# Designing a nanobody against 2-keto-4-pentenoate hydratase

The surface in question lies on 2-keto-4-pentenoate hydratase from Sphingomonadales. It brings together short helical stretches, exposed strand residues and a glycine-containing loop, mixing hydrophobic side chains with scattered charges.

Target sequence: MISSISLALVRARKAAAALDGFPGDLPETLEDAYDVQAKSRHAWADRVGGWKVGGVPPAFLSRFDERRLAGPIFAKNIYSAIWNEATSMPVYPGFAAIEGELIFCLGDNEDEDTLHVGVEIATSPLPAINDMGPIAVICDFGNNGGLIVGPEIKDWRSYKPNFFEVVTEIEGKIVGKTEMRDFGEDALLALAFMRDHAKRQGIDLPAGTYISTGAITGVHETVAGAQSVVRFGPLGNLRIQLFPAQPLP

Starting nanobody, 124 residues: QVQLVESGGGLVQAGGSLRLSCAASERIDSFYTMGWFRQAPGKEREFVAAIYLRVDATDYADSVKGRFTISRDNNKNTISLQMNSLKPEDTAVYYCAASDSSGWGVSYEGFLHWGQGTQVTVSS

This is the structural model for those sequences.
Amino acid sequence: MISSISLALVRARKAAAALDGFPGDLPETLEDAYDVQAKSRHAWADRVGGWKVGGVPPAFLSRFDERRLAGPIFAKNIYSAIWNEATSMPVYPGFAAIEGELIFCLGDNEDEDTLHVGVEIATSPLPAINDMGPIAVICDFGNNGGLIVGPEIKDWRSYKPNFFEVVTEIEGKIVGKTEMRDFGEDALLALAFMRDHAKRQGIDLPAGTYISTGAITGVHETVAGAQSVVRFGPLGNLRIQLFPAQPLP
Amino acid sequence: QVQLVESGGGLVQAGGSLRLSCAASERIDSFYTMGWFRQAPGKEREFVAAIYLRVDATDYADSVKGRFTISRDNNKNTISLQMNSLKPEDTAVYYCAASDSSGWGVSYEGFLHWGQGTQVTVSS
């Protein structure tokens, strides 16, 4: 069961193909879902360069005792934003979305962690992955397909922003807005979750690992070909161009 | 542009009931989440109830659990909030809101579409 689910999800990603539905019976526990993720992670031909932390919608919390979930971000899918240029990111034909987020880059010590603005690319061969719930999301790498790392927020621990909006636009239309009033309370909770999760799973989090801490304006579904912008007020704008993922050898 | 219009507010005695309705200008099954928020004078807007339209699940603030029920009617393009056992502290402007994001995240602040609100006043 775990091996067949893992193989089907990895094959679909390698083929850049959509699946008609979840490949087998949904695992019943978060532990089993993370076993699928771990098997898939070890089969994937790239190193882990970061981890996404996602929030579980309240609709699923009565069944599952976890408010957050984690998934790997593979190094070849991590890009630094380039000034005045869109970052081109591949998406699978099943599900595609963008998420403006705060991103830690871990240091050698916790006081050396840096914080950045960024964008997670959520994508999966499963069109209905989010509707299937946190088990399915965990099974397919936490619904992650990449990360765009933007500028560092200098002195983020002492920075007190003057109330600015984070705004997500897709094809020139606003799809989400959130007023930012402080940095990092939710982001620090996400980081704490990821460190605890890594300890439980036997995962190393060396210096240089990125931790994406959850959507600020929400998870905004879109399609290959779309052009998007996430505006972080005075902290900058990140531009995204999505394109269809190609099969891997 | 999405339009949301609340109705059903009014004055009611403590212990009474009201039913709020929110009409949407688009099919409500095109949204991931719809919900109700409220704001009393001098206070921040607070979450009351949500319905997750894709998975047909509901959520409530602790202060209203067991007293309030959110529901939907796809044929009328409405959501409703049945409010029972009303208390003076339920007095507020009640807002309907909708999100076209998937609802995955840690905050209700991602709601983009808001109604103009309807006043609910509960007298002691």

Numbering runs sequentially along each chain, without an antibody scheme. All structures and binding outcomes here are computational estimates, and none has been measured. The starting nanobody, which has no reliably predicted binding mode, is the first incumbent: the best design so far, on which each candidate is built and against which it is judged.

## E109L and G110Y

With E109L and G110Y in CDR3, predicted affinity increases. A defined complex emerges in which the binder's Tyr110 rests against target Thr178, while Leu109 finds no consistent partner. The ring may supply surface that glycine lacks, and losing the glutamate may suit an acidic neighborhood, but their contributions cannot be separated. This candidate becomes the incumbent.

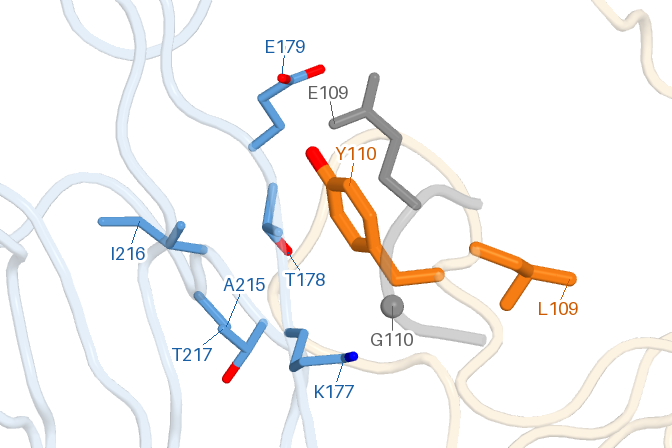
G110Y and E109L near target Thr178 and Ala215–Thr217, with old side chains gray, new ones orange and target residues blue. The close-ups each come from a single predicted structure, whose polar contacts are dashed; only those that persist from model to model count as bonds in the text.

## W104Y and L112I

Pairing W104Y with L112I, both in CDR3, is expected to hurt. The incumbent's Trp104 contacts target residues including Pro57, Phe60, Pro134 and Val137, and hydrogen-bonds to the Asn130 backbone. Its Leu112 lies against target Ile174, Val175 and Lys177. The candidate has no dependable pose, perhaps because a smaller ring or a differently branched side chain fits these largely hydrophobic patches poorly.

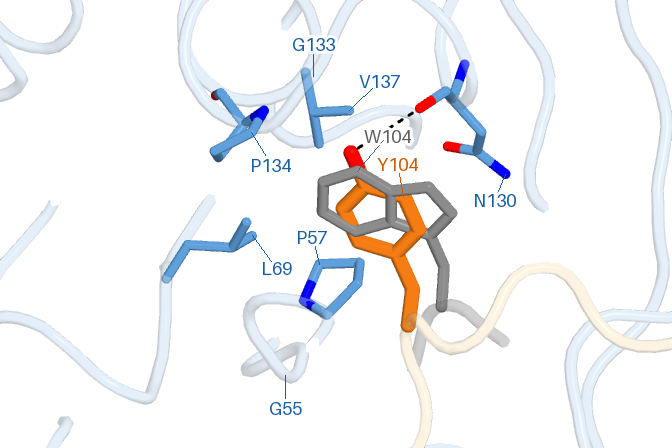
W104Y with target Pro57, Asn130, Pro134 and Val137.

## R54F and S102D

Predicted affinity falls sharply with R54F in CDR2 and S102D in CDR3. The binder's Arg54 forms salt bridges with target Asp131 and Glu221, while Ser102 grazes Asn130 and Val219. Removing a positive charge and adding a negative one near those carboxylates plausibly explains why the complex becomes uncertain, though either mutation could dominate.

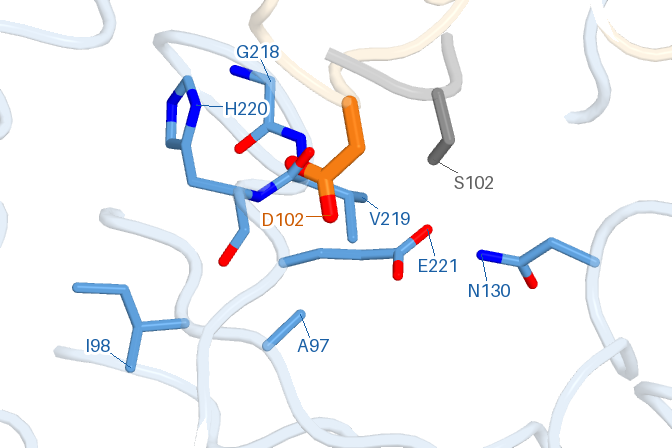
S102D laid onto the incumbent's pose, near target Asn130, Val219 and Glu221.

## Y52F

The CDR2 mutation Y52F raises predicted affinity. Both rings lie against target Pro58 and Ala59, nonpolar partners with little obvious use for a hydroxyl. Elsewhere, the binder's Val106 gains a backbone hydrogen bond with target Ala215, while Gly105 loses one with target Gly55. The benefit may therefore involve a small CDR3 adjustment. Phe52 is carried forward.

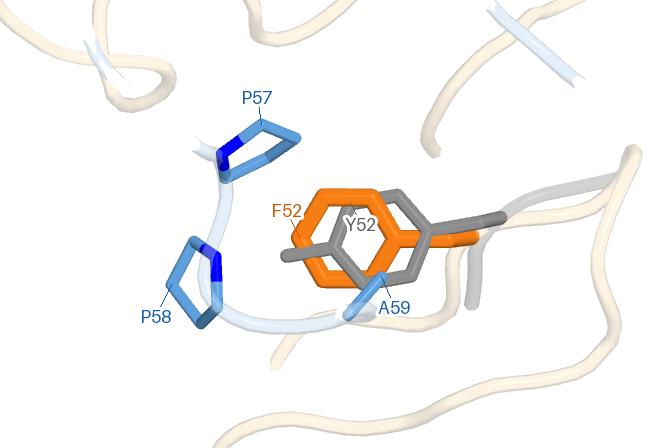
Y52F beside target Pro57, Pro58 and Ala59.

## V55A

Predicted affinity decreases steeply for V55A in CDR2. The binder's Val55 touches target Phe60 and Asp131, and with alanine the nanobody can no longer be placed reliably. Since this mutation comes alone, valine's two methyl groups appear important, probably for reaching the phenylalanine ring.

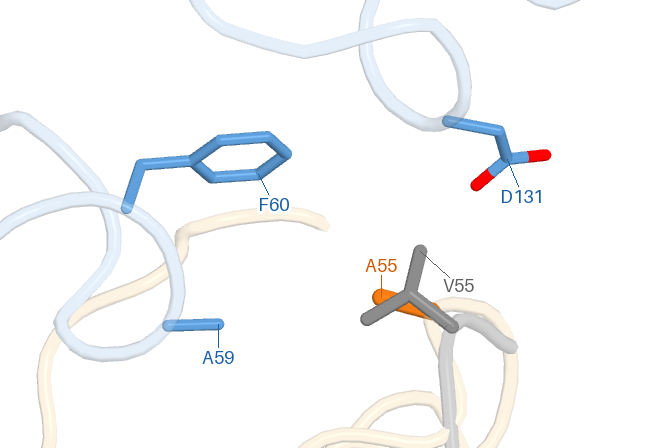
V55A with target Ala59, Phe60 and Asp131.

## Y110F

On its own, Y110F in CDR3 is expected to hurt. Tyr110 rests against target Thr178, whereas phenylalanine only brushes Thr217. The hydroxyl may help seat the ring among these polar residues, although no hydrogen bond from it is evident in this pose. The incumbent keeps its tyrosine.

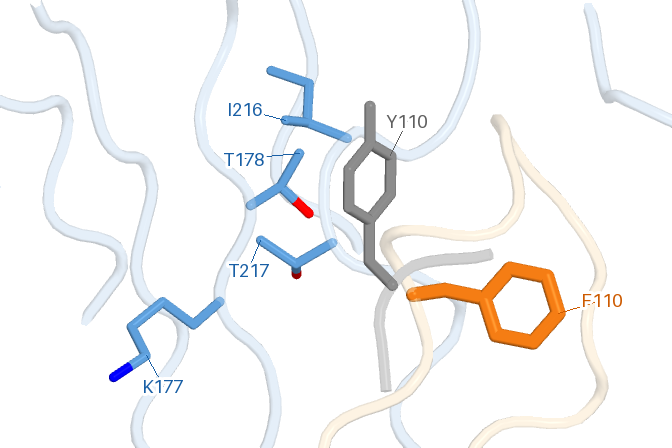
Y110F near target Thr178 and Thr217.

## G103Y and V106T

Together, the CDR3 mutations G103Y and V106T lower predicted affinity greatly. The incumbent's Gly103 skims target Gly55 and Pro57. Its Val106 contacts Asp186, Gly214 and Ala215, with the backbone bond to Ala215. No convincing pose survives: tyrosine may crowd the loop, or threonine may bring a hydroxyl where a methyl fits better.

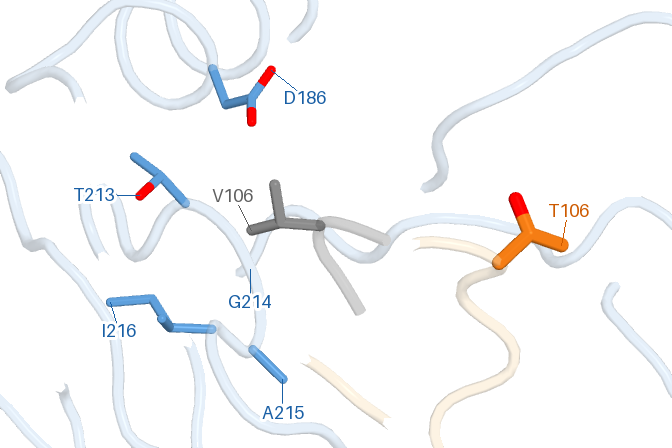
V106T laid onto the incumbent's pose, beside target Asp186, Gly214 and Ala215.

## D59F and S102I

A large drop in predicted affinity follows D59F in CDR2 with S102I in CDR3. The binder's Asp59 touches target Pro58, and Ser102 lightly meets Asn130, Gly218 and Val219. Both replacements add hydrophobic bulk, yet the modelled complex loses definition. Serine's light contact need not mean there is room to spare.

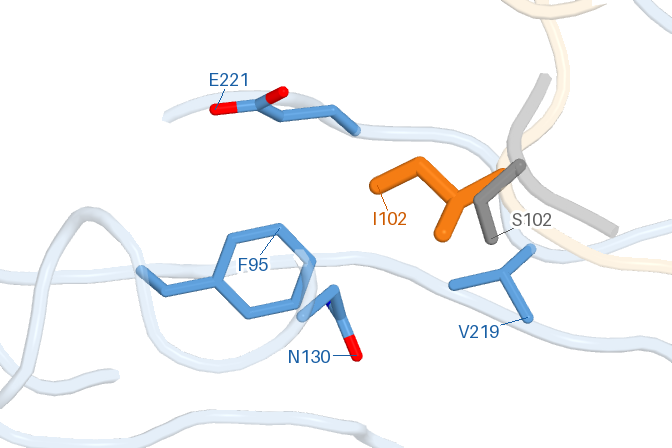
S102I among target Phe95, Asn130, Val219 and Glu221.

## S101G

With S101G in CDR3, predicted affinity is essentially unchanged. Serine's contact with target Gly218 gives way to glancing contacts with Val219 and His220, while the binder's Ser102 gains a backbone hydrogen bond to Val219. These changes may offset each other. The incumbent stays, retaining Ser101.

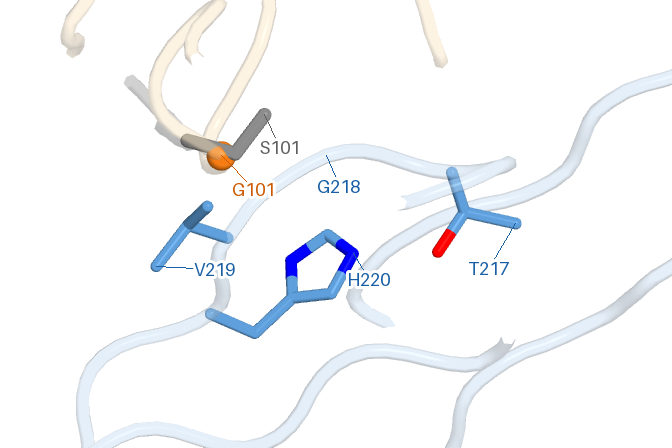
S101G along target Thr217–His220.

## F52L and W104I

Predicted affinity decreases when F52L in CDR2 accompanies W104I in CDR3. Leu52 keeps only faint contact with target Pro58 and Ala59, and Ile104 leaves tryptophan's broad hydrophobic site for Gly218 and Val219. As the binder shifts, Val106 loses target Asp186 and Ala215. New hydrogen bonds from Ser101 and Ser102 to target Val219, and from Ser102 to Glu221, apparently cannot make up for the lost contacts.

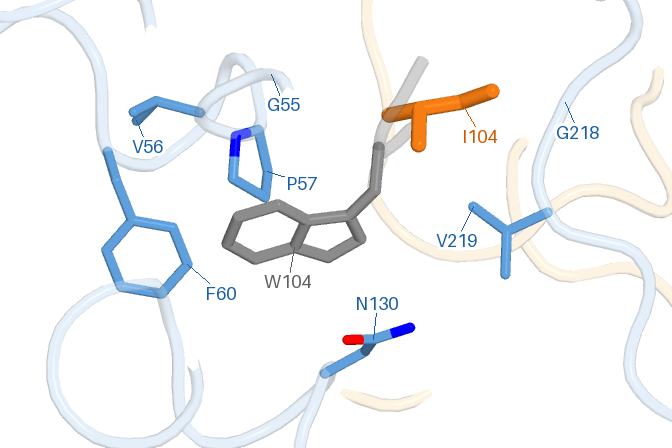
W104I with target Pro57, Phe60, Gly218 and Val219.

## S102P and L112I

The CDR3 pair S102P and L112I is expected to hurt badly. Ser102's light contacts with target Asn130, Gly218 and Val219, and Leu112's packing against Ile174 and Val175, give way to an unresolved binding mode. Proline restricts the backbone and removes its amide hydrogen, which could distort the loop. Isoleucine, again tested in company, may also contribute.

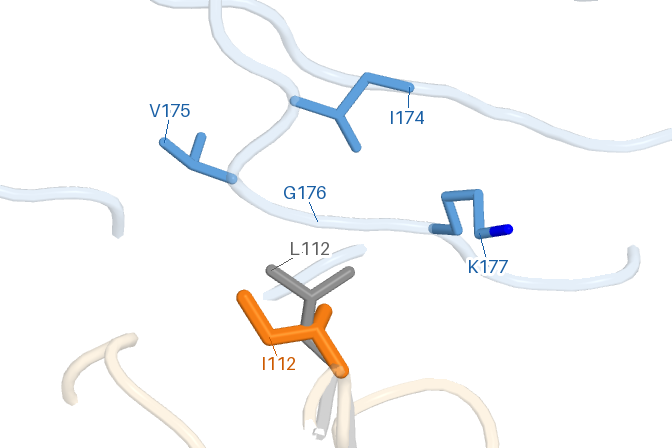
L112I laid onto the incumbent's pose, against target Ile174–Lys177.

## V55A and Y110T

Combining V55A in CDR2 with Y110T in CDR3 makes predicted affinity fall far, and leaves no trustworthy pose. The mutations shorten the side chains that reach target Phe60 and Asp131, and Thr178, respectively. Because V55A alone already causes a large predicted loss, this says little about threonine at 110.

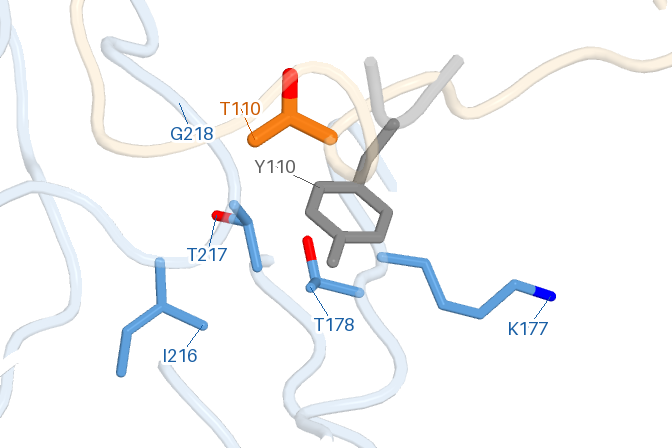
Y110T near target Thr178, Thr217 and Gly218.

## F52Y and V106F

Predicted affinity falls markedly with F52Y in CDR2 and V106F in CDR3, and the placement becomes uncertain. The first restores the less favored tyrosine beside target Pro58 and Ala59. The second puts a ring where valine fits against Asp186, Gly214 and Ala215. Earlier designs hold a pose with Tyr52, so crowding at 106 is the likelier cause.

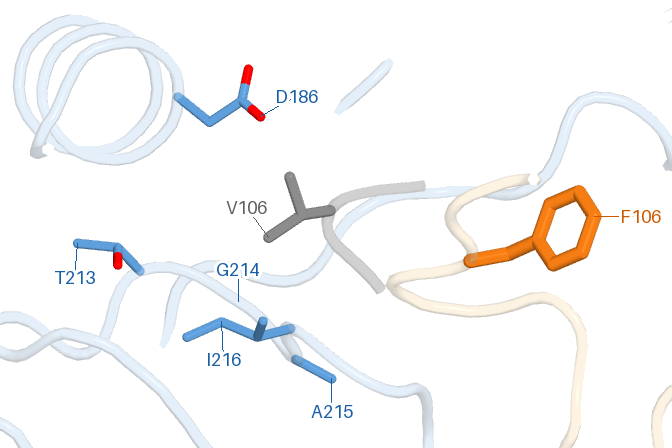
V106F laid onto the incumbent's pose, near target Asp186, Gly214 and Ala215.

## L109R

L109R in CDR3 brings a large increase in predicted affinity. Where leucine has no stable partner, arginine lies against target Thr178 and forms a salt bridge with Asp186, a pairing that its length and charge suit.

The binder also shifts. Ser101 and Ser102 hydrogen-bond to the target's Val219 backbone, and Asp59 meets target Ala59. Meanwhile Phe52 leaves Pro58 and Ala59, and Tyr32 in CDR1 loses its hydrogen bond to Glu221. Similar Val219 bonds appear in earlier candidates without a net gain, pointing to the salt bridge as the likely driver. This is the new incumbent.

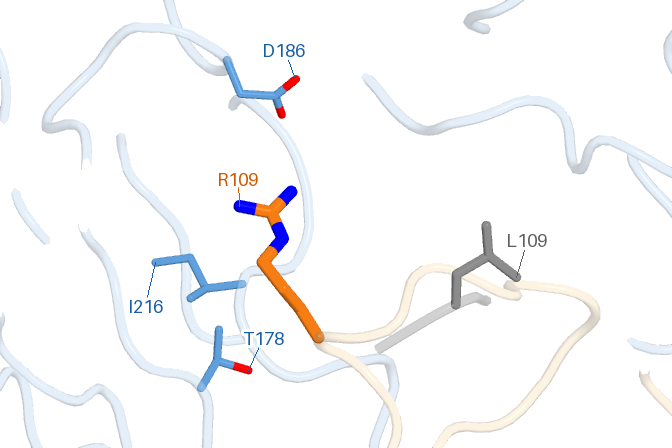
L109R with target Thr178, Asp186 and Ile216, the old binder laid onto the new pose.

## G103R and Y110V

With G103R and Y110V in CDR3, predicted affinity decreases severely. The incumbent's Gly103 just reaches target Asn130, while Tyr110 now covers Thr217 and Gly218 and hydrogen-bonds to the Ala215 backbone. The candidate lacks a credible pose. Valine cannot reproduce tyrosine's reach or side-chain hydrogen bond, and arginine may be too bulky for glycine's place.

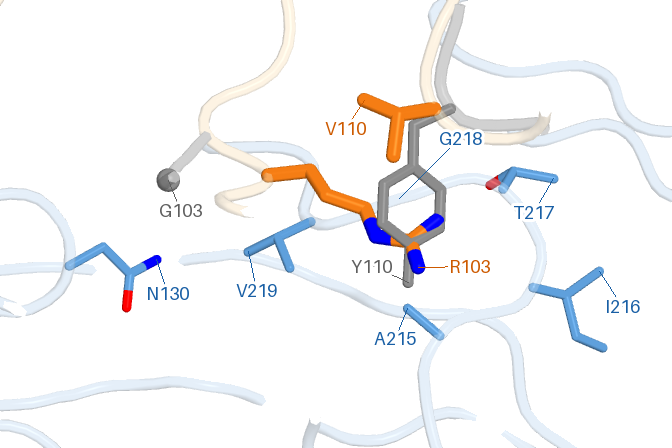
G103R and Y110V laid onto the incumbent's pose, near target Asn130 and Ala215–Val219.

## The resulting design

The best design carries Y52F, E109R and G110Y. Its modelled interface is confident, and its predicted affinity is far above that of the start.

Final sequence: QVQLVESGGGLVQAGGSLRLSCAASERIDSFYTMGWFRQAPGKEREFVAAIFLRVDATDYADSVKGRFTISRDNNKNTISLQMNSLKPEDTAVYYCAASDSSGWGVSYRYFLHWGQGTQVTVSS

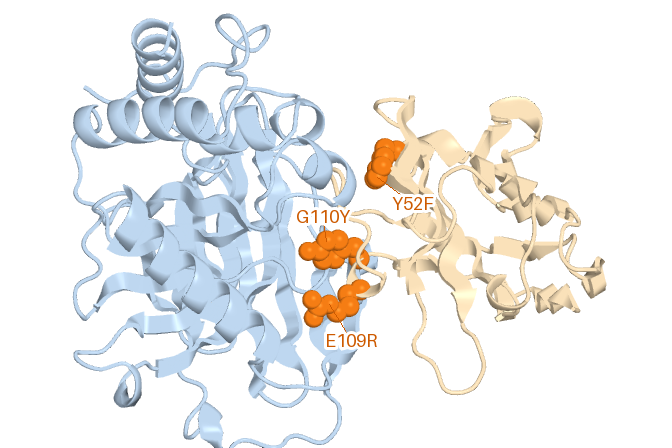
The final complex, with the target pale blue, the binder pale orange and side chains differing from the start as orange spheres.

## What this target wants

The predictions favor an interface carried mainly by CDR3. They favor arginine at 109 to pair with target Asp186, and tyrosine at 110 to cover Thr217 and Gly218 and bond to Ala215. Trp104 supplies a large aromatic against target Pro57, Ala59 and Phe60, with hydrogen bonds to the Asn130 and Asp131 backbone. Leu112 lies along the Ile174–Lys177 strand, while the small Ser101 and Ser102 bond to the Val219 backbone, Ser102 also reaching Glu221.

In CDR2, the models prefer valine to alanine at 55, beside target Asp131. They also prefer phenylalanine to tyrosine at 52, although that preference comes from the earlier pose.

The predictions argue against shrinking the side chains at 55, 104 or 110, adding bulk at 102, 103 or 106, and making the binder more negative near target Asp131 and Glu221. The warnings for 55 and 110 have support from single mutations; the others rest on paired mutations and are less certain.